Mutations in a nanobody designed against a Yersinia lysozyme inhibitor

The surface covered by the binder is a stretch of β-strands and adjoining loops on the membrane-bound lysozyme inhibitor of C-type lysozyme from Yersinia enterocolitica serotype O:8 / biotype 1B. The binder is a 119-residue nanobody, numbered sequentially rather than by an antibody scheme. All structures are modelled, and their effects on binding are computed rather than measured.

Target sequence: CSLVQPKNETLHYQCGGTKLTVMQDNKQDKVSLVLDGKQLTLPQVRAASGAKYSDNHYTFWSKGNTAFVERDEKVIINDCRLLTTPNDSILQGEDR

Starting nanobody: EVQLVESGGGLVQPGGSLTLSCAASGFTLSASYRAWYRQAPGKKRELVAGIIGEHMIEYMDSVKGRFTISRDNAKNSVYLQMNSLRAEDTAVYYCAAESAGGDDGLAYWGQGTLVTVSS

Folding the sequences together gives this model.
């Protein structure tokens, strides 16, 4: 059913002078992104605040429209702000 | 060894102000979630304010507009500016931290600093 499955919601962030694209899989509670030439898939883990996705190496941590990325407990991408595009709703106006 | 040390607690009149500080030692928690919790006698510990990274801030409703959390990465410290204090703000205040890579929530806690608001 189309109402259940936006399988890959693509989120675009501006992080200072860098752009970050995050593919969010809300059904499986994972995010995917490309860092260091490598595609990463990070499962959601427990967090006291916000949404935290981490493997043993990388962490993507978001709250509202902001986010950052750490590698080995060092921030490597900071001050990310979600870019709002007007066309995300025009792709799926109705289900018939 | 990782330690969080609170300071700045004390006795203050209603309407007064205090600044709490939390210094971390043993390693840098630059990207972690830092938070202030408080616990009054006979009550559960509750979140007062938190900061994720540099700019992602939250407050409990009853302190919003009166308290301000901030951090100073050069000193590996977080602060809680408490203004317009009320009797119900009386509690032991704890700072807490969560490292970004962990799956264990708030793993680090200080010993607490007592804030008493009394006329």
């Amino acid at each position: 059913c189309s109402l259940v499955q936006p399988k890959n919601e693509t989120l675009h962030y501006q992080c200072g002078g860098t752009k970050l694209t995050v593919m969010q899989d809300n059904k499986q509670d994972k995010v995917s992104l490309v860092l260091d030439g490598k595609q990463l898939t990070l499962p959601q883990v427990r967090a006291a605040s916000g949404a935290k996705y981490s493997d043993n190496h990388y962490t993507f941590w978001s709250k509202g429209n902001t986010a950052f990325v750490e590698r080995d407990e060092k921030v490597i991408i900071n001050d990310c702000r979600l870019l709002t595009t007007p066309n995300d709703s025009i792709l799926q106006g109705e289900d018939r | 060894e990782v330690q969080l040390v609170e300071s700045g607690g004390g006795l203050v009149q209603p309407g007064g102000s205090l600044t709490l500080s939390c210094a971390a030692s043993g390693f840098t928690l630059s990207a972690s979630y830092r938070a202030w919790y408080r616990q009054a006698p006979g009550k559960k510990r509750e979140l007062v304010a938190g900061i994720i990274g540099e700019h992602m801030i939250e407050y409990m409703d009853s302190v919003k507009g009166r308290f301000t959390i901030s951090r100073d990465n050069a000193k590996n410290s977080v602060y809680l500016q408490m203004n317009s204090l009320r009797a119900e703000d009386t509690a032991v205040y704890y700072c807490a931290a969560e490292s970004a890579g962990g799956d264990d929530g708030l793993a680090y806690w200080g010993q607490g600093t007592l804030v008493t608001v009394s006329s």

Round 1 applies Ile52Leu + Glu98Val, in CDR2 and CDR3, to the starting design, which has no reliable placement on the target and so no assignable contacts. The variant is predicted to bind worse. Its placement is also uncertain, leaving no structural explanation, and the starting design remains the current lead.

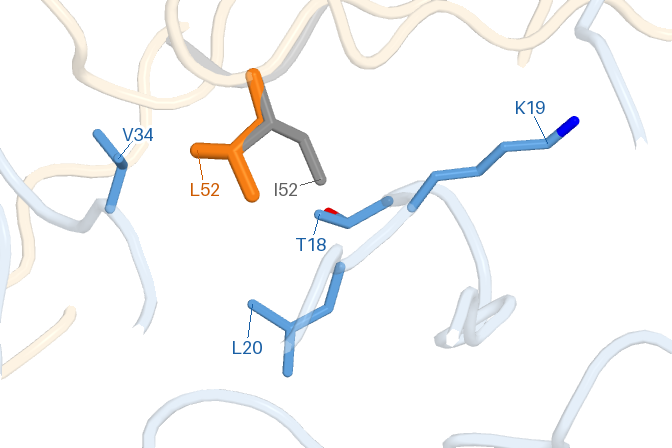
Ile52Leu near target Thr18, Lys19, Leu20 and Val34, with the old binder laid onto the new pose, the old side chain gray, the new one orange and target residues blue. Here and below, any dashes link polar atoms that lie close in one sampled model; the text follows the consensus of the predictions, so the two can differ.

Round 2 tries Ala31Trp + Tyr33Gln + Ala100Val, the first two in CDR1 and the third in CDR3, again without known contacts. The computed effect is unfavorable for binding. No dependable pose emerges, the loss cannot be assigned to one mutation, and all three are dropped.

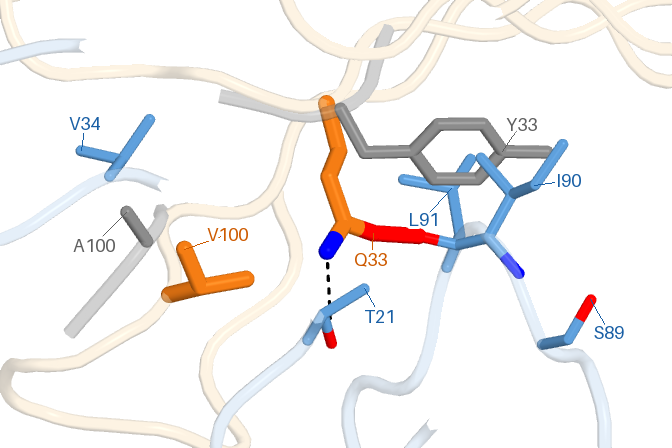
Tyr33Gln and Ala100Val near target Thr21, Val34, Ile90 and Leu91, with the old binder laid onto the new pose.

Round 3 makes Glu98Arg, reversing the charge of a CDR3 residue whose partners are undefined. With this mutation, predicted binding gets worse. The pose stays unresolved and the glutamate is retained; the result may reflect a preference for an acidic side chain here.

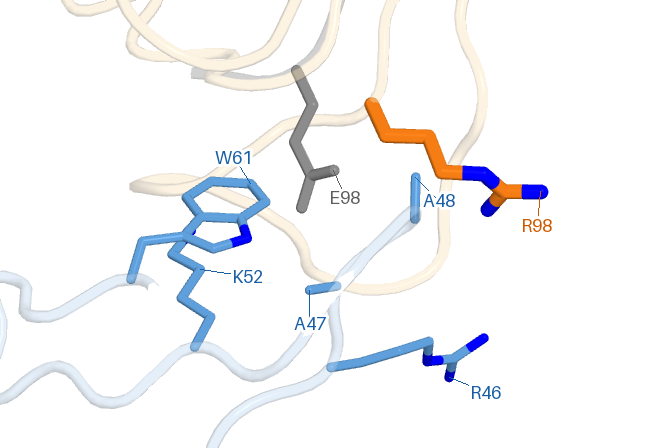
Glu98Arg with target Arg46, Ala47, Ala48, Lys52 and Trp61.

Round 4 tests Ile52Leu alone, replacing an isoleucine with no established contacts. The modelled outcome is an improvement, and the variant becomes the current lead. The nanobody now has a defined pose, with its Leu52 against target Trp61, Lys63 and Phe68. Leucine branches farther from the backbone than isoleucine and may fit this largely aromatic patch more easily. The result also points to Glu98Val as the harmful mutation in round 1.

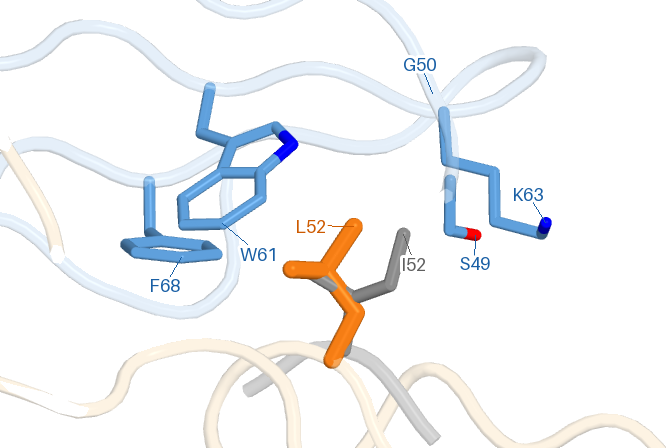
Ile52Leu with target Ser49, Trp61, Lys63 and Phe68.

Round 5 introduces Ser32Leu + Gly53Leu. In CDR1, Ser32 grazes target Trp61 and Glu70, while Gly53 in CDR2 just reaches target Phe68. Predicted binding improves, and both mutations are kept. Binder Leu32 rests against all three of those target residues, and Leu53 against Phe68. The larger side chains probably bury more of the aromatic surface, although their contributions cannot be separated.

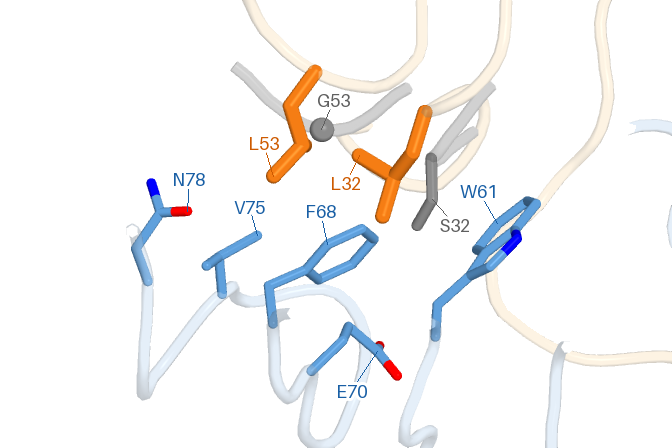
Ser32Leu and Gly53Leu with target Trp61, Phe68, Glu70 and Val75.

Round 6 combines Leu29Ser + Leu52Ile + Gly102Ser. Leu29 in CDR1 brushes target Glu73, Leu52 lies on target Trp61 and Phe68, and Gly102 in CDR3 skims target Val45, Arg46, Lys52 and Asn56. The variant is expected to bind worse and is set aside. Binder Ile52 still meets both rings, and the Ser102 backbone hydrogen-bonds to target Lys52, but binder Ala100 loses its backbone bonds to target Lys52 and Thr59. Other contacts appear, including a bond from the binder's Gly101 backbone to target Thr59. Given round 4, isoleucine plausibly contributes to the loss.

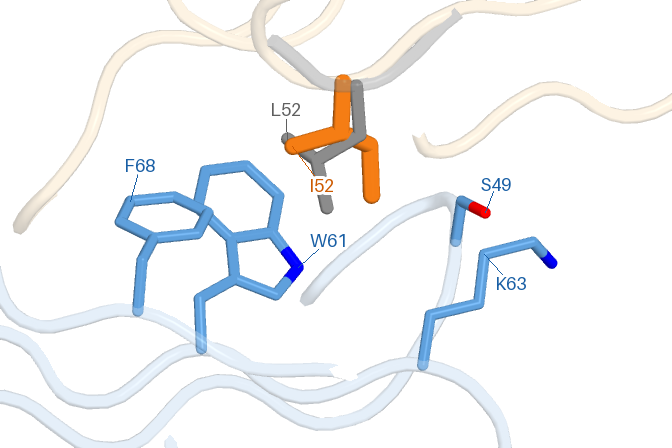
Leu52Ile with target Ser49, Trp61, Lys63 and Phe68.

Round 7 makes Ser30Arg + Ser99Thr + Gly102Ser. Ser30 in CDR1 hardly contacts target Glu73, the backbone of Ser99 in CDR3 bonds to target Lys52, and Gly102 has only glancing contacts. The computed effect is slightly favorable, and all three join the current lead. Binder Arg30 lies along target Glu73 and bonds to its backbone. The backbones of binder Thr99 and Ser102 both bond to target Lys52, while Ala100 loses its bond to target Thr59. This trade may explain why the gain is small.

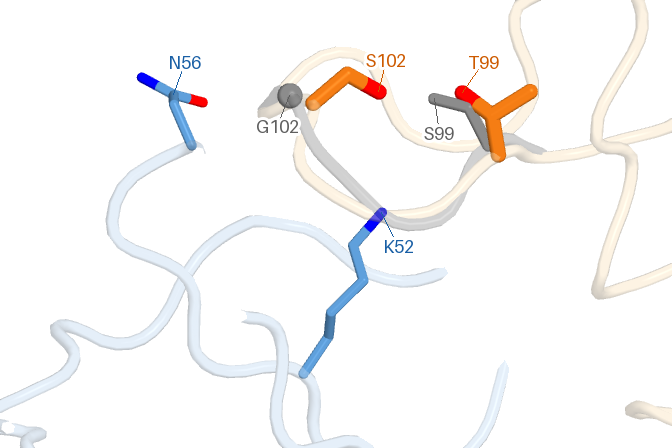
Gly102Ser and Ser99Thr with target Lys52 and Asn56.

Round 8 tries Leu32Ser + Leu52Ile. Both leucines sit against target Trp61 and Phe68, and Leu32 also meets target Glu70. With this pair, predicted binding gets worse, so the leucines stay. Binder Ser32 still touches target Trp61 and hydrogen-bonds to Glu70, but leaves Phe68; binder Ile52 exchanges target Trp61 for Lys63. Binder Ala100 gains contacts with target Thr59 and Trp61, yet the additions apparently do not make up for the lost leucine packing.

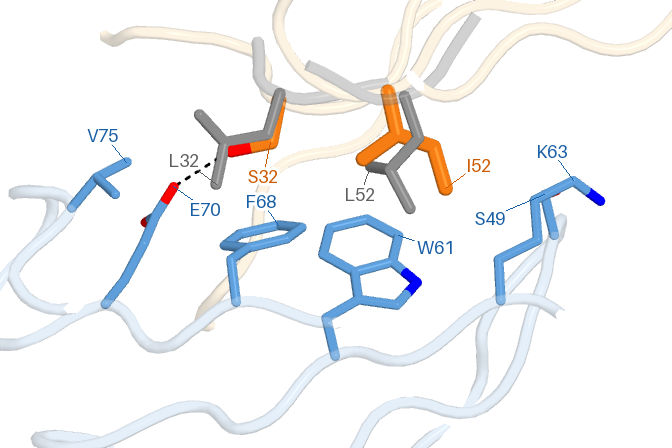
Leu32Ser and Leu52Ile with target Trp61, Lys63, Phe68 and Glu70.

Round 9 applies Leu52Ile + Leu53Gly + Ser102Gly. The leucines share target Phe68, Leu52 also covers target Trp61, and the Ser102 backbone bonds to target Lys52. The modelled outcome is a large loss, and the current lead stands. Binder Ile52 still reaches both rings and Gly102 keeps the backbone bond, but Gly53 scarcely meets target Phe68. Binder Met56 and Glu98 lose packing against target Lys63 and Ala47, respectively, as CDR2 gains contacts with target Asn78 and Asp79. Removing the side chain at position 53 may compound a poorer fit at 52.

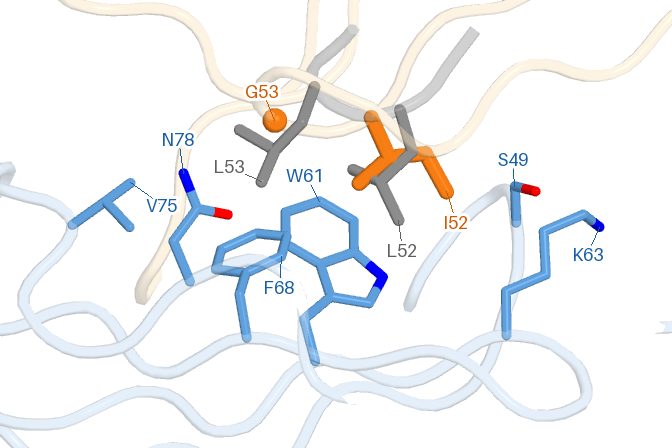
Leu52Ile and Leu53Gly with target Ser49, Trp61, Phe68 and Asn78.

Round 10 introduces Gly101Arg in CDR3, where the glycine backbone bonds to target Thr59. Predicted binding improves, and the arginine is carried forward. It forms a salt bridge with target Glu70 and hydrogen bonds to target Ser54, Thr59 and the His57 backbone. Binder Ala100 regains its bond to target Thr59, although binder Met56 and Glu58 lose packing against target Thr66 and Lys63, respectively. A long cationic side chain likely suits this polar, acidic patch by reaching groups that glycine cannot.

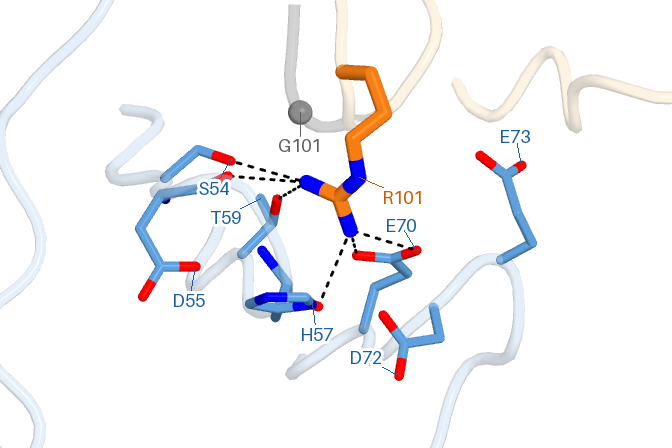
Gly101Arg with target Ser54, His57, Thr59 and Glu70.

Round 11 tests Ala31Leu + Asp103Thr. Ala31 has no persistent partner, and Asp103 in CDR3 leans on target Val45. The variant is predicted to bind better and becomes the current lead. Binder Leu31 likewise finds no lasting contact, whereas Thr103 stays on target Val45 and adds a backbone-to-backbone bond with target Arg46. Binder Met56 returns to target Thr66. Threonine may be a better neighbor for valine than a charged aspartate is, but neither mutation is tested alone.

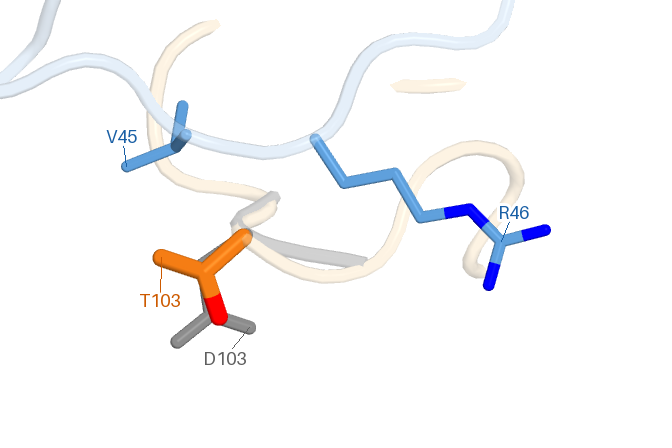
Asp103Thr with target Val45 and Arg46.

Round 12 makes Asp104Gly in CDR3, where the aspartate only brushes target Arg46. The computed effect is slightly favorable, and the glycine is kept. Its contact with that arginine is equally marginal, while elsewhere binder Leu53 gains packing against target Val75. The local contacts do not explain the gain; glycine may let the loop settle with less strain.

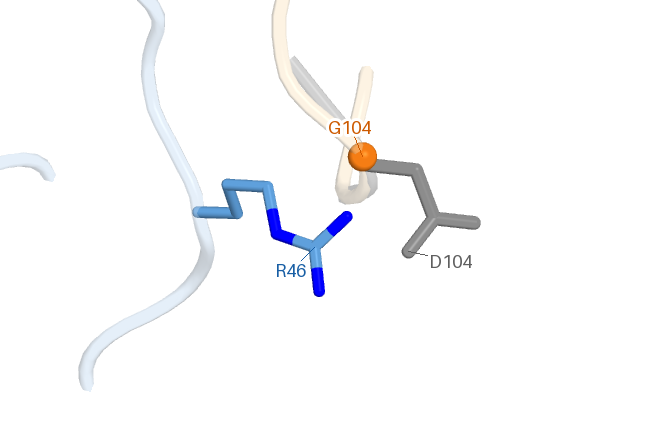
Asp104Gly with target Arg46.

Round 13 tries Arg30Thr. In the current lead, Arg30 bonds to target Glu73 through its own backbone. With threonine, predicted binding stays about where it was, and the arginine is retained. Binder Thr30 makes the same bond, suggesting that the side chain matters little here.

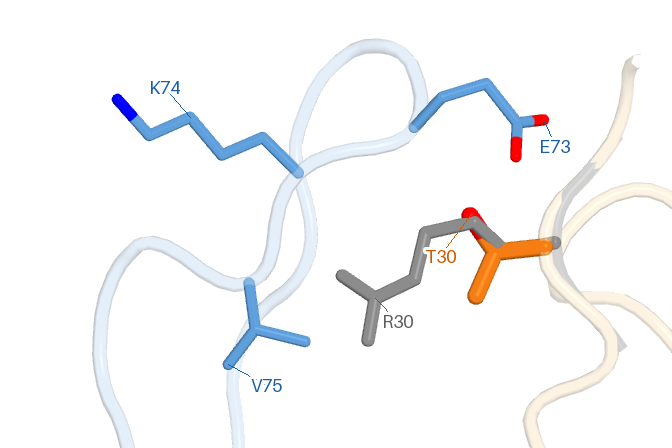
Arg30Thr with target Glu73, Lys74 and Val75.

Round 14 combines Leu52Ile + Ser102Gly. Leu52 covers target Trp61 and Phe68, and the Ser102 backbone bonds to target Lys52. The modelled outcome is a large loss, and neither mutation is kept. Binder Ile52 retains both rings and adds target Lys63, but binder Gly102 and Ala100 lose their bonds to target Lys52. Binder Leu32 also comes away from target Trp61, and Leu53 from target Val75, despite new packing by binder His55 and Arg101. Altered branching and a more flexible CDR3 may together unsettle the interface.

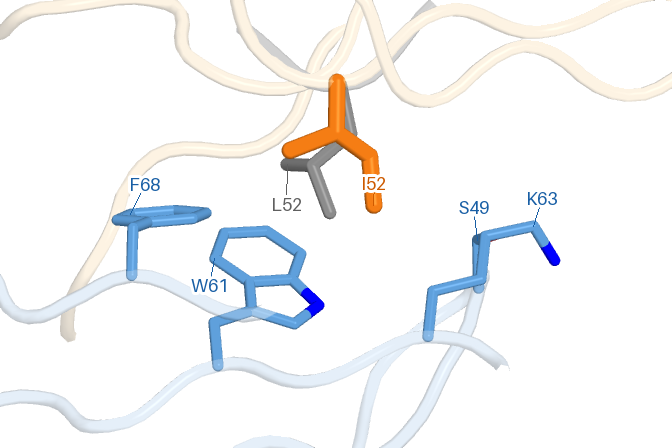
Leu52Ile with target Ser49, Trp61, Lys63 and Phe68.

The best design overall is the lead from round 12, predicted to bind far better than the start and modelled with a confident interface. It carries Ser30Arg + Ala31Leu + Ser32Leu + Ile52Leu + Gly53Leu + Ser99Thr + Gly101Arg + Gly102Ser + Asp103Thr + Asp104Gly.

Final nanobody: EVQLVESGGGLVQPGGSLTLSCAASGFTLRLLYRAWYRQAPGKKRELVAGILLEHMIEYMDSVKGRFTISRDNAKNSVYLQMNSLRAEDTAVYYCAAETARSTGGLAYWGQGTLVTVSS

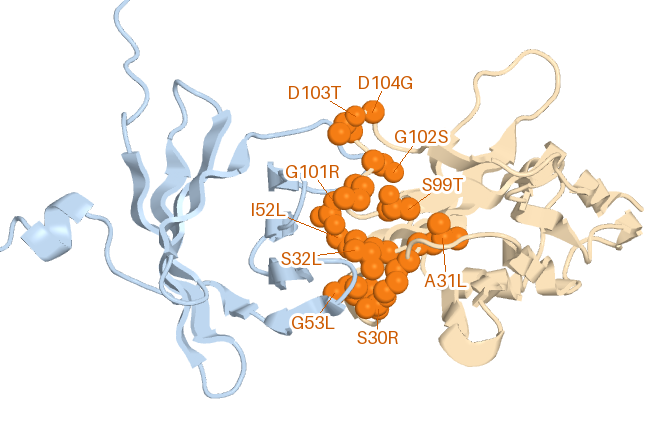
The whole final complex, with the target pale blue, the binder pale orange and side chains that differ from the start as orange spheres.

The predictions favor a binder that covers target Trp61 and Phe68 with hydrophobic side chains: leucines at positions 32, 52 and 53, supported by Tyr33 and Met56. Around this core they favor complementary charges, with binder Arg101 facing target Glu70 and binder Glu98 facing target Lys52. Binder Glu58 also pairs with target Lys63, although it is never varied.

CDR3 contributes much of the rest through its backbone, bonding to target Lys52 from positions 99, 100 and 102 and to target Arg46 from 103 and 105. Small uncharged residues at 102 to 104 appear to suit this arrangement, while position 30 accepts arginine or threonine. The predictions argue against isoleucine at 52 and valine or arginine at 98. On the less direct evidence of combined mutations, they also disfavor shrinking the leucines at 32 and 53 or returning position 102 to glycine.